The target was a polymerase nucleotidyl transferase domain-containing protein, or possibly a single domain of it, from Armatimonadetes bacterium CG07_land_8_20_14_0_80_59_28. The site spanned a helical stretch, a strand and nearby loops, where hydrophobic and acidic side chains lay close together. The binder was an 85-residue miniprotein.

Target sequence: MTATEITTVAQRFRDALTENGISVSAIYLFGSHLNGVPHRGSDIDLCVVSKCLGDDDFEDMVIINQIGKKVAAEIEAFPVSEEESKAPLDPFIAHALSKGKRIL

Starting binder: MILHIRAEADSIDDAVRQVAEQVRDNPEATRVAARVDLGGERIDEFFALEPDRVRPFSKNPNPKGNERILGEKLVAALEPVIAAR

Predicted complex (target, then binder):
Amino acid sequence: MTATEITTVAQRFRDALTENGISVSAIYLFGSHLNGVPHRGSDIDLCVVSKCLGDDDFEDMVIINQIGKKVAAEIEAFPVSEEESKAPLDPFIAHALSKGKRIL
Amino acid sequence: MILHIRAEADSIDDAVRQVAEQVRDNPEATRVAARVDLGGERIDEFFALEPDRVRPFSKNPNPKGNERILGEKLVAALEPVIAAR
Repeated sequence: MTATEITTVAQRFRDALTENGISVSAIYLFGSHLNGVPHRGSDIDLCVVSKCLGDDDFEDMVIINQIGKKVAAEIEAFPVSEEESKAPLDPFIAHALSKGKRIL
Repeated sequence: MILHIRAEADSIDDAVRQVAEQVRDNPEATRVAARVDLGGERIDEFFALEPDRVRPFSKNPNPKGNERILGEKLVAALEPVIAAR
């Protein structure tokens, strides 16, 4: 999947999230599509930054991935509050934001 | 694939067994989000299942009590499951 195709998928994902009441401040791409040659079936790893996320990471992850699957089965999405995007506490998220690429 | 697990357990060992069984049954999973109700205490644990290790992630870098114990035991229980893949 090309960078343009990934950006198009992310735009559709943002639109779907917004339609479901989840405003999007930013989307970061990380993982295999950023650092390697993706193959068919590779996951699209996205951090979704939103003021609507952060209160319950478990349920946030369930909800945004349910929405994402309707857009593209390859989406694996990780919720990030606006507050955490500025000062990440989770080393996994900190790495994804620092090494990833903001694509929206 | 993110595997979302909800488990009700009366002991940490029971919780570990339930979560490990579901991960074993879903070999395509690369991430786990587990919500465990341990005798009324809600505990969330999150893992990346890499080919060579199980890596926990959460917004609490210094977990305590049952969250810490469950997390440590889950890493130990999931590593042989990943190695068997």

The binder's first three strands faced the target's helical Phe58, Met61 and Val62 and its strand residues Glu76 and Phe78, while a binder loop reached target Asp90 and Phe92. All structures and binding outcomes here came from computation, and none was measured. Each candidate was made from, and compared with, the baseline, meaning the best design up to that point.

The first candidate combined Arg6Met, Ala33Met and Phe46Met, and its predicted affinity decreased sharply. These binder residues, one on each of the first three strands, had all rested against target Phe58. Arg6 had also formed a salt bridge with target Glu59, and Phe46 had reached target Asp57 and Met61. The variant could not be placed reliably on the target, so its new contacts were unknown. Losing a charge pair and reshaping the surface around Phe58 were both plausible causes.

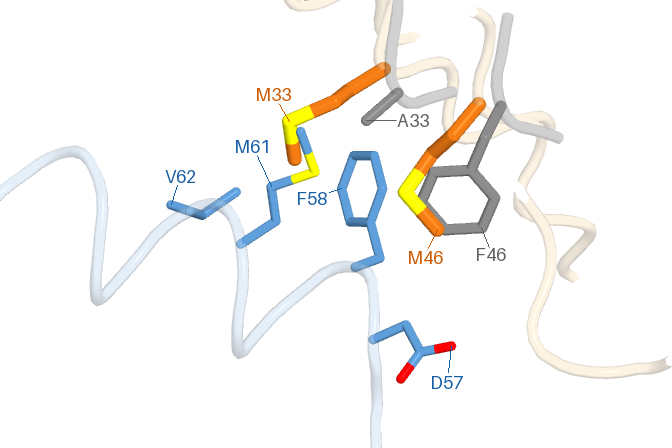
Ala33Met and Phe46Met near target Asp57, Phe58, Met61 and Val62, with old side chains in gray, new ones in orange and target residues in blue. The close-ups each come from a single predicted structure, whose polar contacts are dashed; the text follows the consensus of the predictions, so the two can differ.

With Asp44Glu alone, the modelled interface deteriorated. This third-strand residue sat near target Asp56, and the longer glutamate kept the two negative charges close. Binder Arg31 gained a salt bridge with target Glu76, but binder Phe46 lost touch with target Asp57, and binder Ser58 lost its backbone hydrogen bond to target Asp90. The extra length may have disturbed the fit without relieving the repulsion.

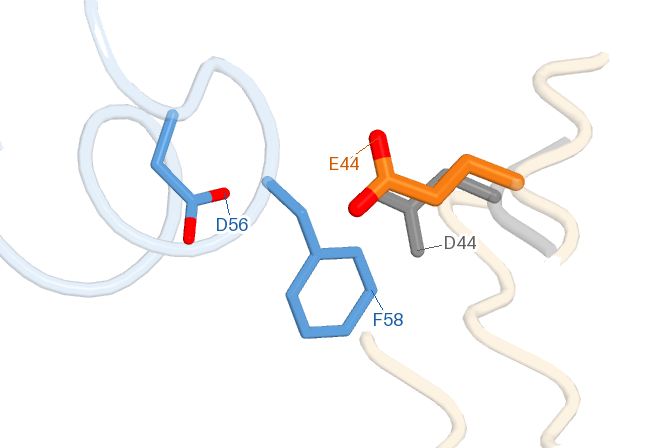
Asp44Glu beside target Asp56 and Phe58.

Met1Leu, Ala34Asp and Arg35Gly together were predicted to be severely damaging, and no dependable binding arrangement emerged. Binder Met1 had made a backbone hydrogen bond to target Glu76, while Ala34 had only grazed target Phe58. Its second-strand neighbor Arg35 had lain against that ring and paired with target Asp56 and Glu59. Glycine could do neither job, and both glycine and aspartate tend to weaken strands, so the damage could have involved the fold as well as the interface.

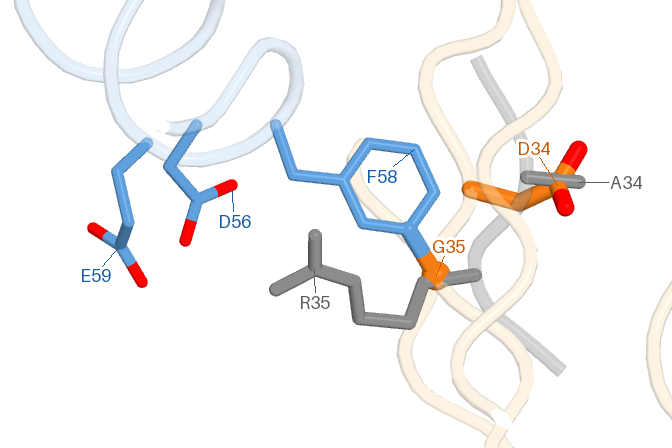
Arg35Gly and Ala34Asp near target Asp56, Phe58 and Glu59.

The next candidate, carrying Arg35Gln, Asp44Asn and Arg53Lys, was predicted to bind worse. Binder Gln35 still met target Phe58 but gave up the salt bridges to Asp56 and Glu59. Asn44 replaced a repulsion with hydrogen bonds to target Asp56 and Asp57 and also touched Phe58. Position 53, on the fourth strand, had no lasting contact in either form, and binder Lys59 lost its salt bridge to target Asp57. The lost charge pairs seemed to outweigh whatever the asparagine offered.

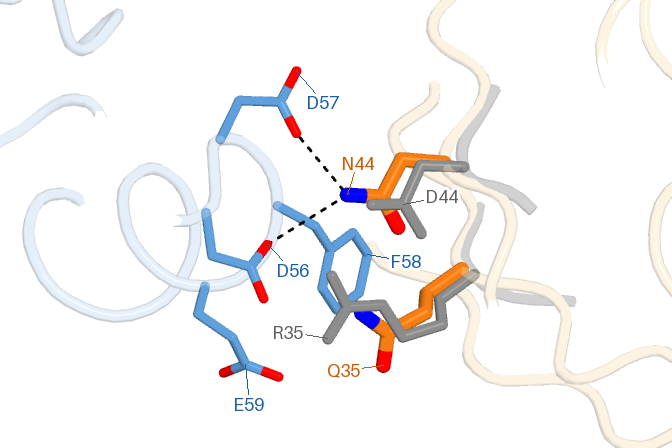
Arg35Gln and Asp44Asn with target Asp56, Asp57, Phe58 and Glu59.

For Met1Arg, Arg31Gly and Arg42Lys, predicted affinity decreased. At the binder's N-terminus, Arg1 traded the backbone hydrogen bond to target Glu76 for a salt bridge with target Asp43. On the second strand, Gly31 no longer covered target Phe78 and merely brushed Glu76, while Lys42 lost a marginal contact with target Asp56. Binder Phe57 newly reached target Met61. Uncovering Phe78 was a reasonable explanation, though an unproven one.

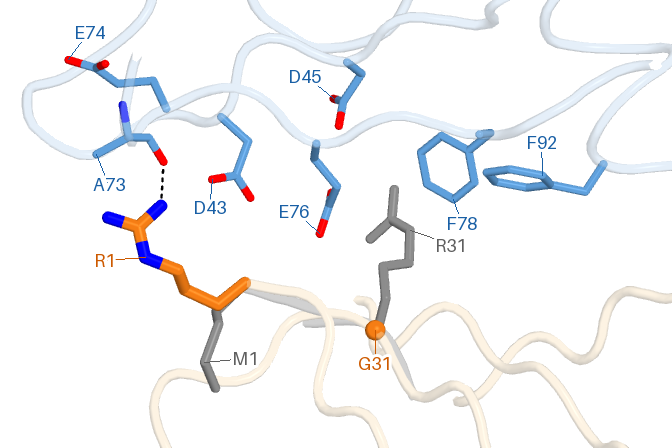
Met1Arg and Arg31Gly near target Asp43, Glu76 and Phe78.

Ala33Leu, Arg35Phe and Phe46Trp were then tried together, and the modelled interface deteriorated badly, leaving no trustworthy picture of the complex. All the original side chains had bordered target Phe58. The changes added bulk at binder positions 33 and 46 and removed the charge that had paired position 35 with target Asp56 and Glu59. Large hydrophobic groups can suit an exposed phenylalanine, but here they may have crowded it.

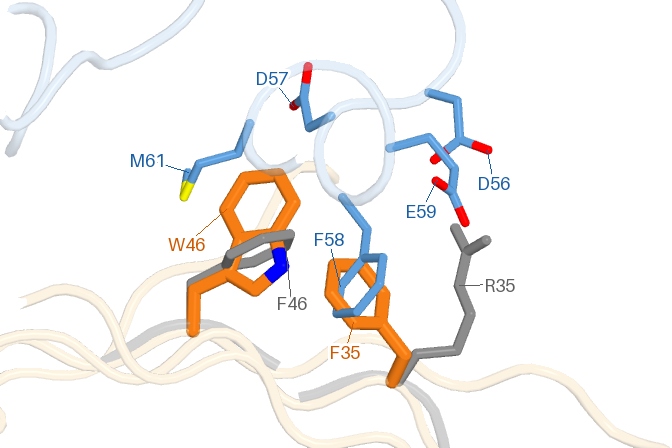
Phe46Trp and Arg35Phe, with the variant laid onto the earlier design's pose, near target Asp56, Asp57, Phe58, Glu59 and Met61.

A candidate with Ile2Arg, Ile5Leu and Arg31Lys was predicted to bind far worse, and its position on the target was uncertain. Binder Ile2, on the first strand, had nestled against target Met61, Glu76 and Phe78. Ile5 had only skimmed target Phe58, and Arg31 had lain against Phe78. Putting a charge into the largely hydrophobic setting of Ile2 was the most drastic change, although the others could have contributed.

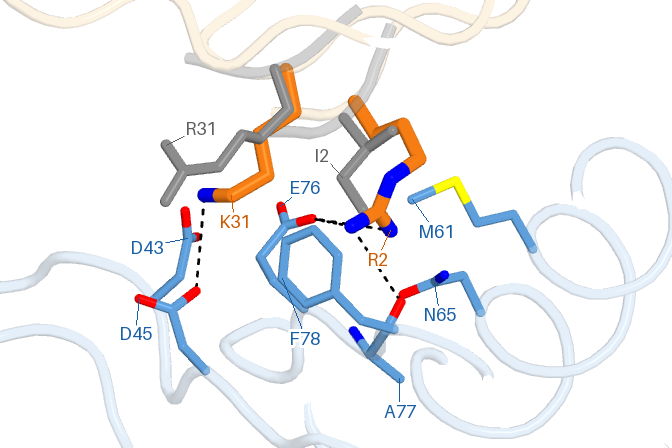
Ile2Arg and Arg31Lys near target Met61, Glu76 and Phe78.

The combination of Ile2Phe, Thr30Glu and Arg55Tyr was predicted to be damaging. Binder Phe2 kept target Met61 and Phe78 and exchanged Glu76 for Asn65. In a binder loop, Thr30 had hydrogen-bonded to target Glu76, whereas Glu30 brought a negative charge near both Glu76 and Asp43, a likely penalty. Tyr55 lost a faint contact with target Phe92. Binder Arg31 gained salt bridges with target Asp45 and Glu76, while binder Phe57 drew away from target Asp90.

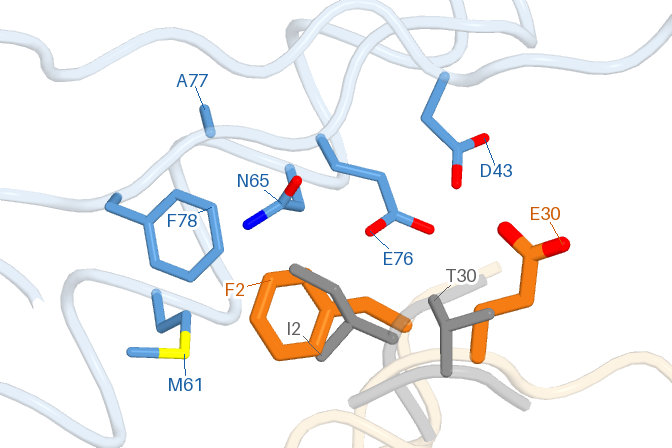
Ile2Phe and Thr30Glu near target Asp43, Met61, Asn65, Glu76 and Phe78.

Phe57Met on its own was predicted to be tolerated, with essentially no change. The phenylalanine in this binder loop had touched target Asp90 and Phe92. Methionine kept Phe92 and reached Phe78, while binder Lys59 took up contact with Asp90. A flexible hydrophobic chain apparently served about as well as a ring, and the starting design remained the baseline.

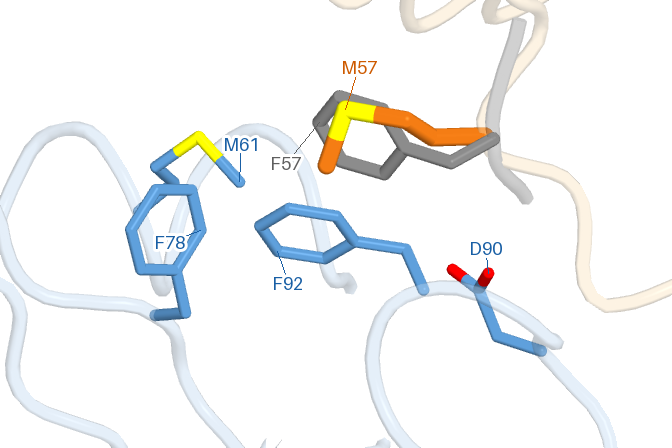
Phe57Met among target Met61, Phe78, Asp90 and Phe92.

When Ala33Met, Arg55Phe and Phe57Leu were combined, predicted affinity decreased steeply. Binder Met33 reached target Met61 as well as Phe58, Phe55 made no lasting contact, and Leu57 kept target Phe92 while ceding Asp90 to binder Lys59. Meanwhile binder Phe46 lost target Asp57 and Phe58, and binder Arg31 lost target Phe78. The larger residue at 33 may have displaced its neighbors. That reading fitted the earlier candidates that enlarged Ala33, though none had changed it alone.

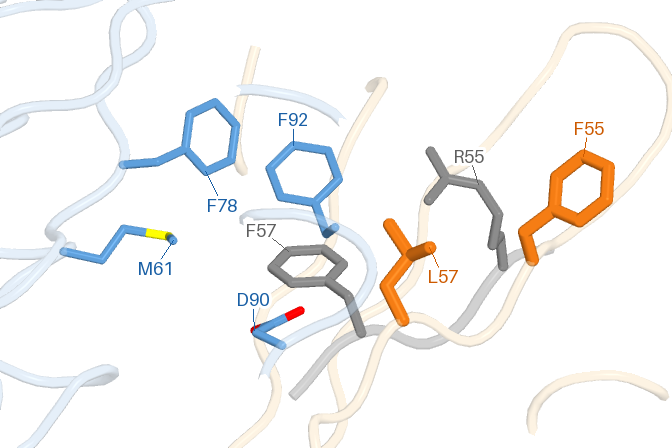
Phe57Leu and Arg55Phe near target Met61, Phe78, Asp90 and Phe92.

With His4Phe, Glu8Lys and Phe57Met, the modelled interface improved. Binder His4, on the first strand, had touched only target Val62, whereas Phe4 spread across Phe58, Met61, Val62 and Asn65, a mostly hydrophobic helix face suited to a nonpolar ring. Position 8 stayed clear of the target, Met57 held Phe92, and binder Lys59 again met Asp90. Since Phe57Met alone had been neutral, Phe4 was the likeliest contributor, but it was not tested separately. All three changes entered the baseline.

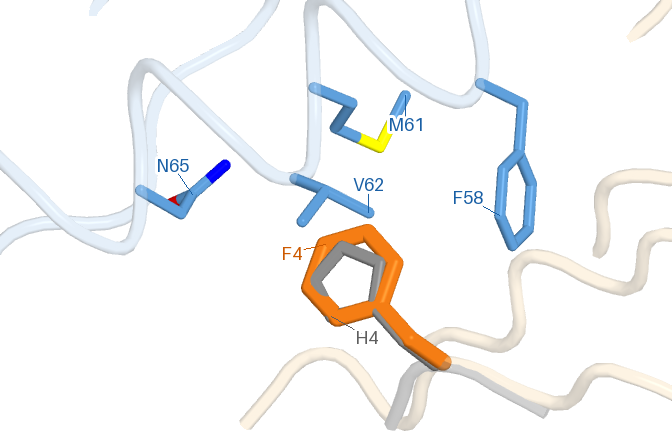
His4Phe against target Phe58, Met61, Val62 and Asn65.

The single change Arg31Leu was predicted to be advantageous. In the new baseline, binder Arg31 had formed salt bridges with target Asp45 and Glu76 and touched Phe78 and Phe92. Leucine kept only Phe78. Binder Ile2 also lost Phe78, and binder Lys59 gained target Leu89 while easing away from Asp57. The contacts alone did not explain the gain. Perhaps a compact hydrophobic group covered Phe78 at less cost than a long, charged one that had to shed water. Leu31 was carried forward.

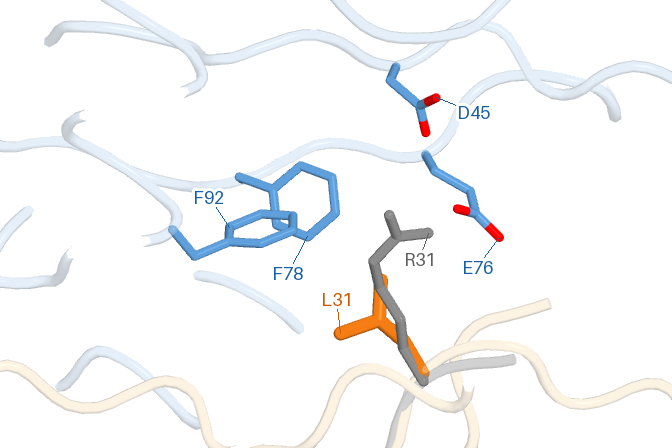
Arg31Leu near target Asp45, Glu76, Phe78 and Phe92.

Arg42Lys left predicted affinity about the same. On the binder's third strand, the arginine had just brushed target Asp56, and the lysine made no persistent contact. That peripheral touch seemed to matter little, and the baseline kept Arg42.

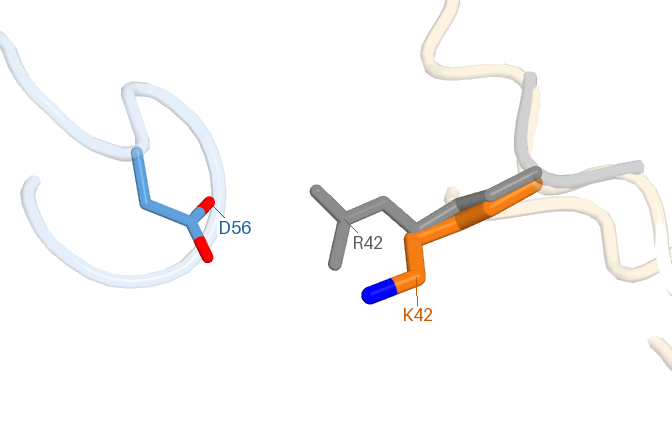
Arg42Lys near target Asp56.

Met1Lys was predicted to bind neither better nor worse. Binder Lys1 kept the backbone hydrogen bond to target Glu76 and added both a backbone hydrogen bond and a salt bridge to target Asp43. Binder Ile2 regained target Phe78, but binder Thr30 lost its hydrogen bond to Glu76. These effects may have cancelled, and a charge pair at a chain end is often worth little. Met1 stayed.

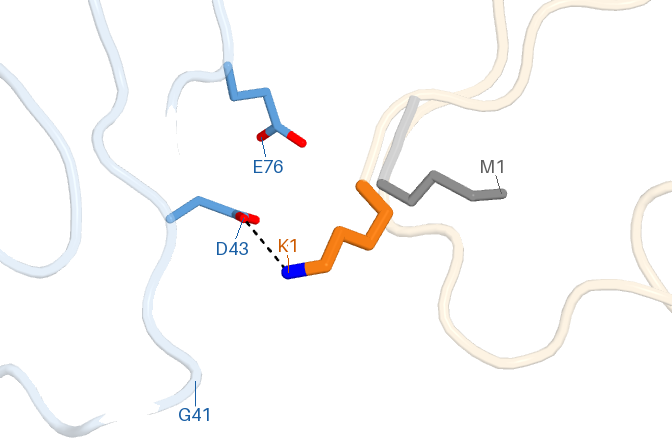
Met1Lys beside target Gly41, Asp43 and Glu76.

For Ala34Val, Phe46Arg and Arg55His, predicted affinity increased. Binder position 46 gave up its contacts with target Asp57, Phe58 and Met61 and formed a salt bridge with target Asp90. Val34, a residue well suited to strands, still only grazed target Phe58, and His55 lost the faint touch on Phe92. Binder Ser58 lost its backbone hydrogen bond to Asp90, while binder Met57 and Lys59 lost contacts that they had with target Phe78 and Glu84, respectively, in the baseline model. The new charge pair was a plausible source of the gain, and all three changes were kept.

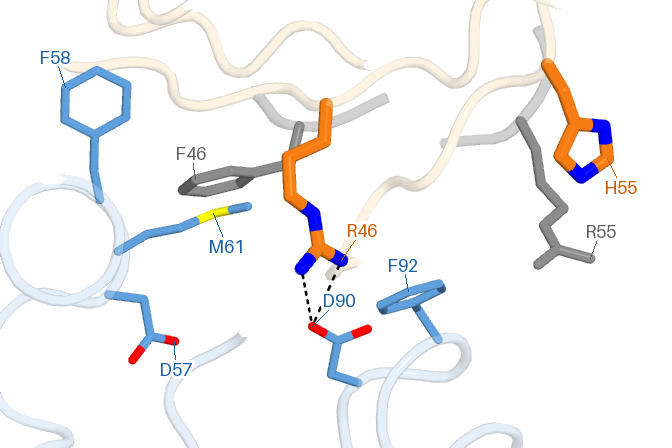
Phe46Arg and Arg55His near target Asp57, Phe58, Met61, Asp90 and Phe92.

Arg46Val was predicted to bind worse. Binder Val46 lost the salt bridge to target Asp90 and made no sustained contact in its place, and a new salt bridge between binder Lys59 and target Glu84 did not compensate. This single change supported the value of a long, positive side chain at 46, so the baseline kept the arginine.

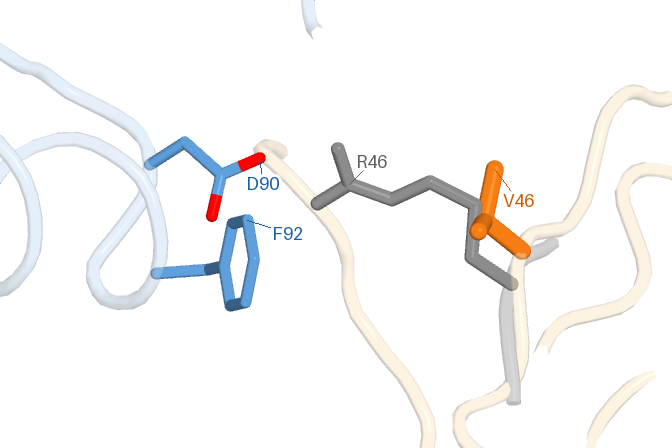
Arg46Val near target Asp90 and Phe92.

The best design overall therefore carried His4Phe, Glu8Lys, Arg31Leu, Ala34Val, Phe46Arg, Arg55His and Phe57Met. It was predicted to bind far better than the starting design, and its interface was modelled with confidence.

Final binder: MILFIRAKADSIDDAVRQVAEQVRDNPEATLVAVRVDLGGERIDERFALEPDRVHPMSKNPNPKGNERILGEKLVAALEPVIAAR

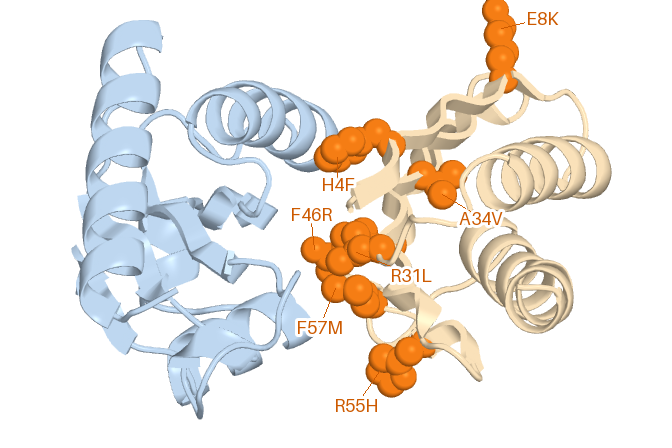
The whole final complex, with the target in pale blue, the binder in pale orange and the side chains that differ from the start as orange spheres.

For this target, the predictions favored a fitted hydrophobic center bordered by positive charges. In the center, they favored binder Phe4 across the helix bearing target Phe58, Met61 and Val62, with binder Ile2 against Met61, Leu31 on Phe78, a small Ala33 by Phe58, and methionine or phenylalanine at 57 against Phe92. Around it, binder Arg6 paired with target Glu59, Arg35 with Asp56 and Glu59, Arg46 with Asp90, and Lys59 with Asp57. Single changes supported leucine over arginine at binder position 31 and arginine over valine at 46, and argued against lengthening Asp44 to glutamate. With less certainty, because the changes came in groups, the predictions also disfavored enlarging Ala33, removing the charge of Arg6 or Arg35, putting a charge at position 2, stripping the side chain from 31, and placing an acid at 30 beside the target's own.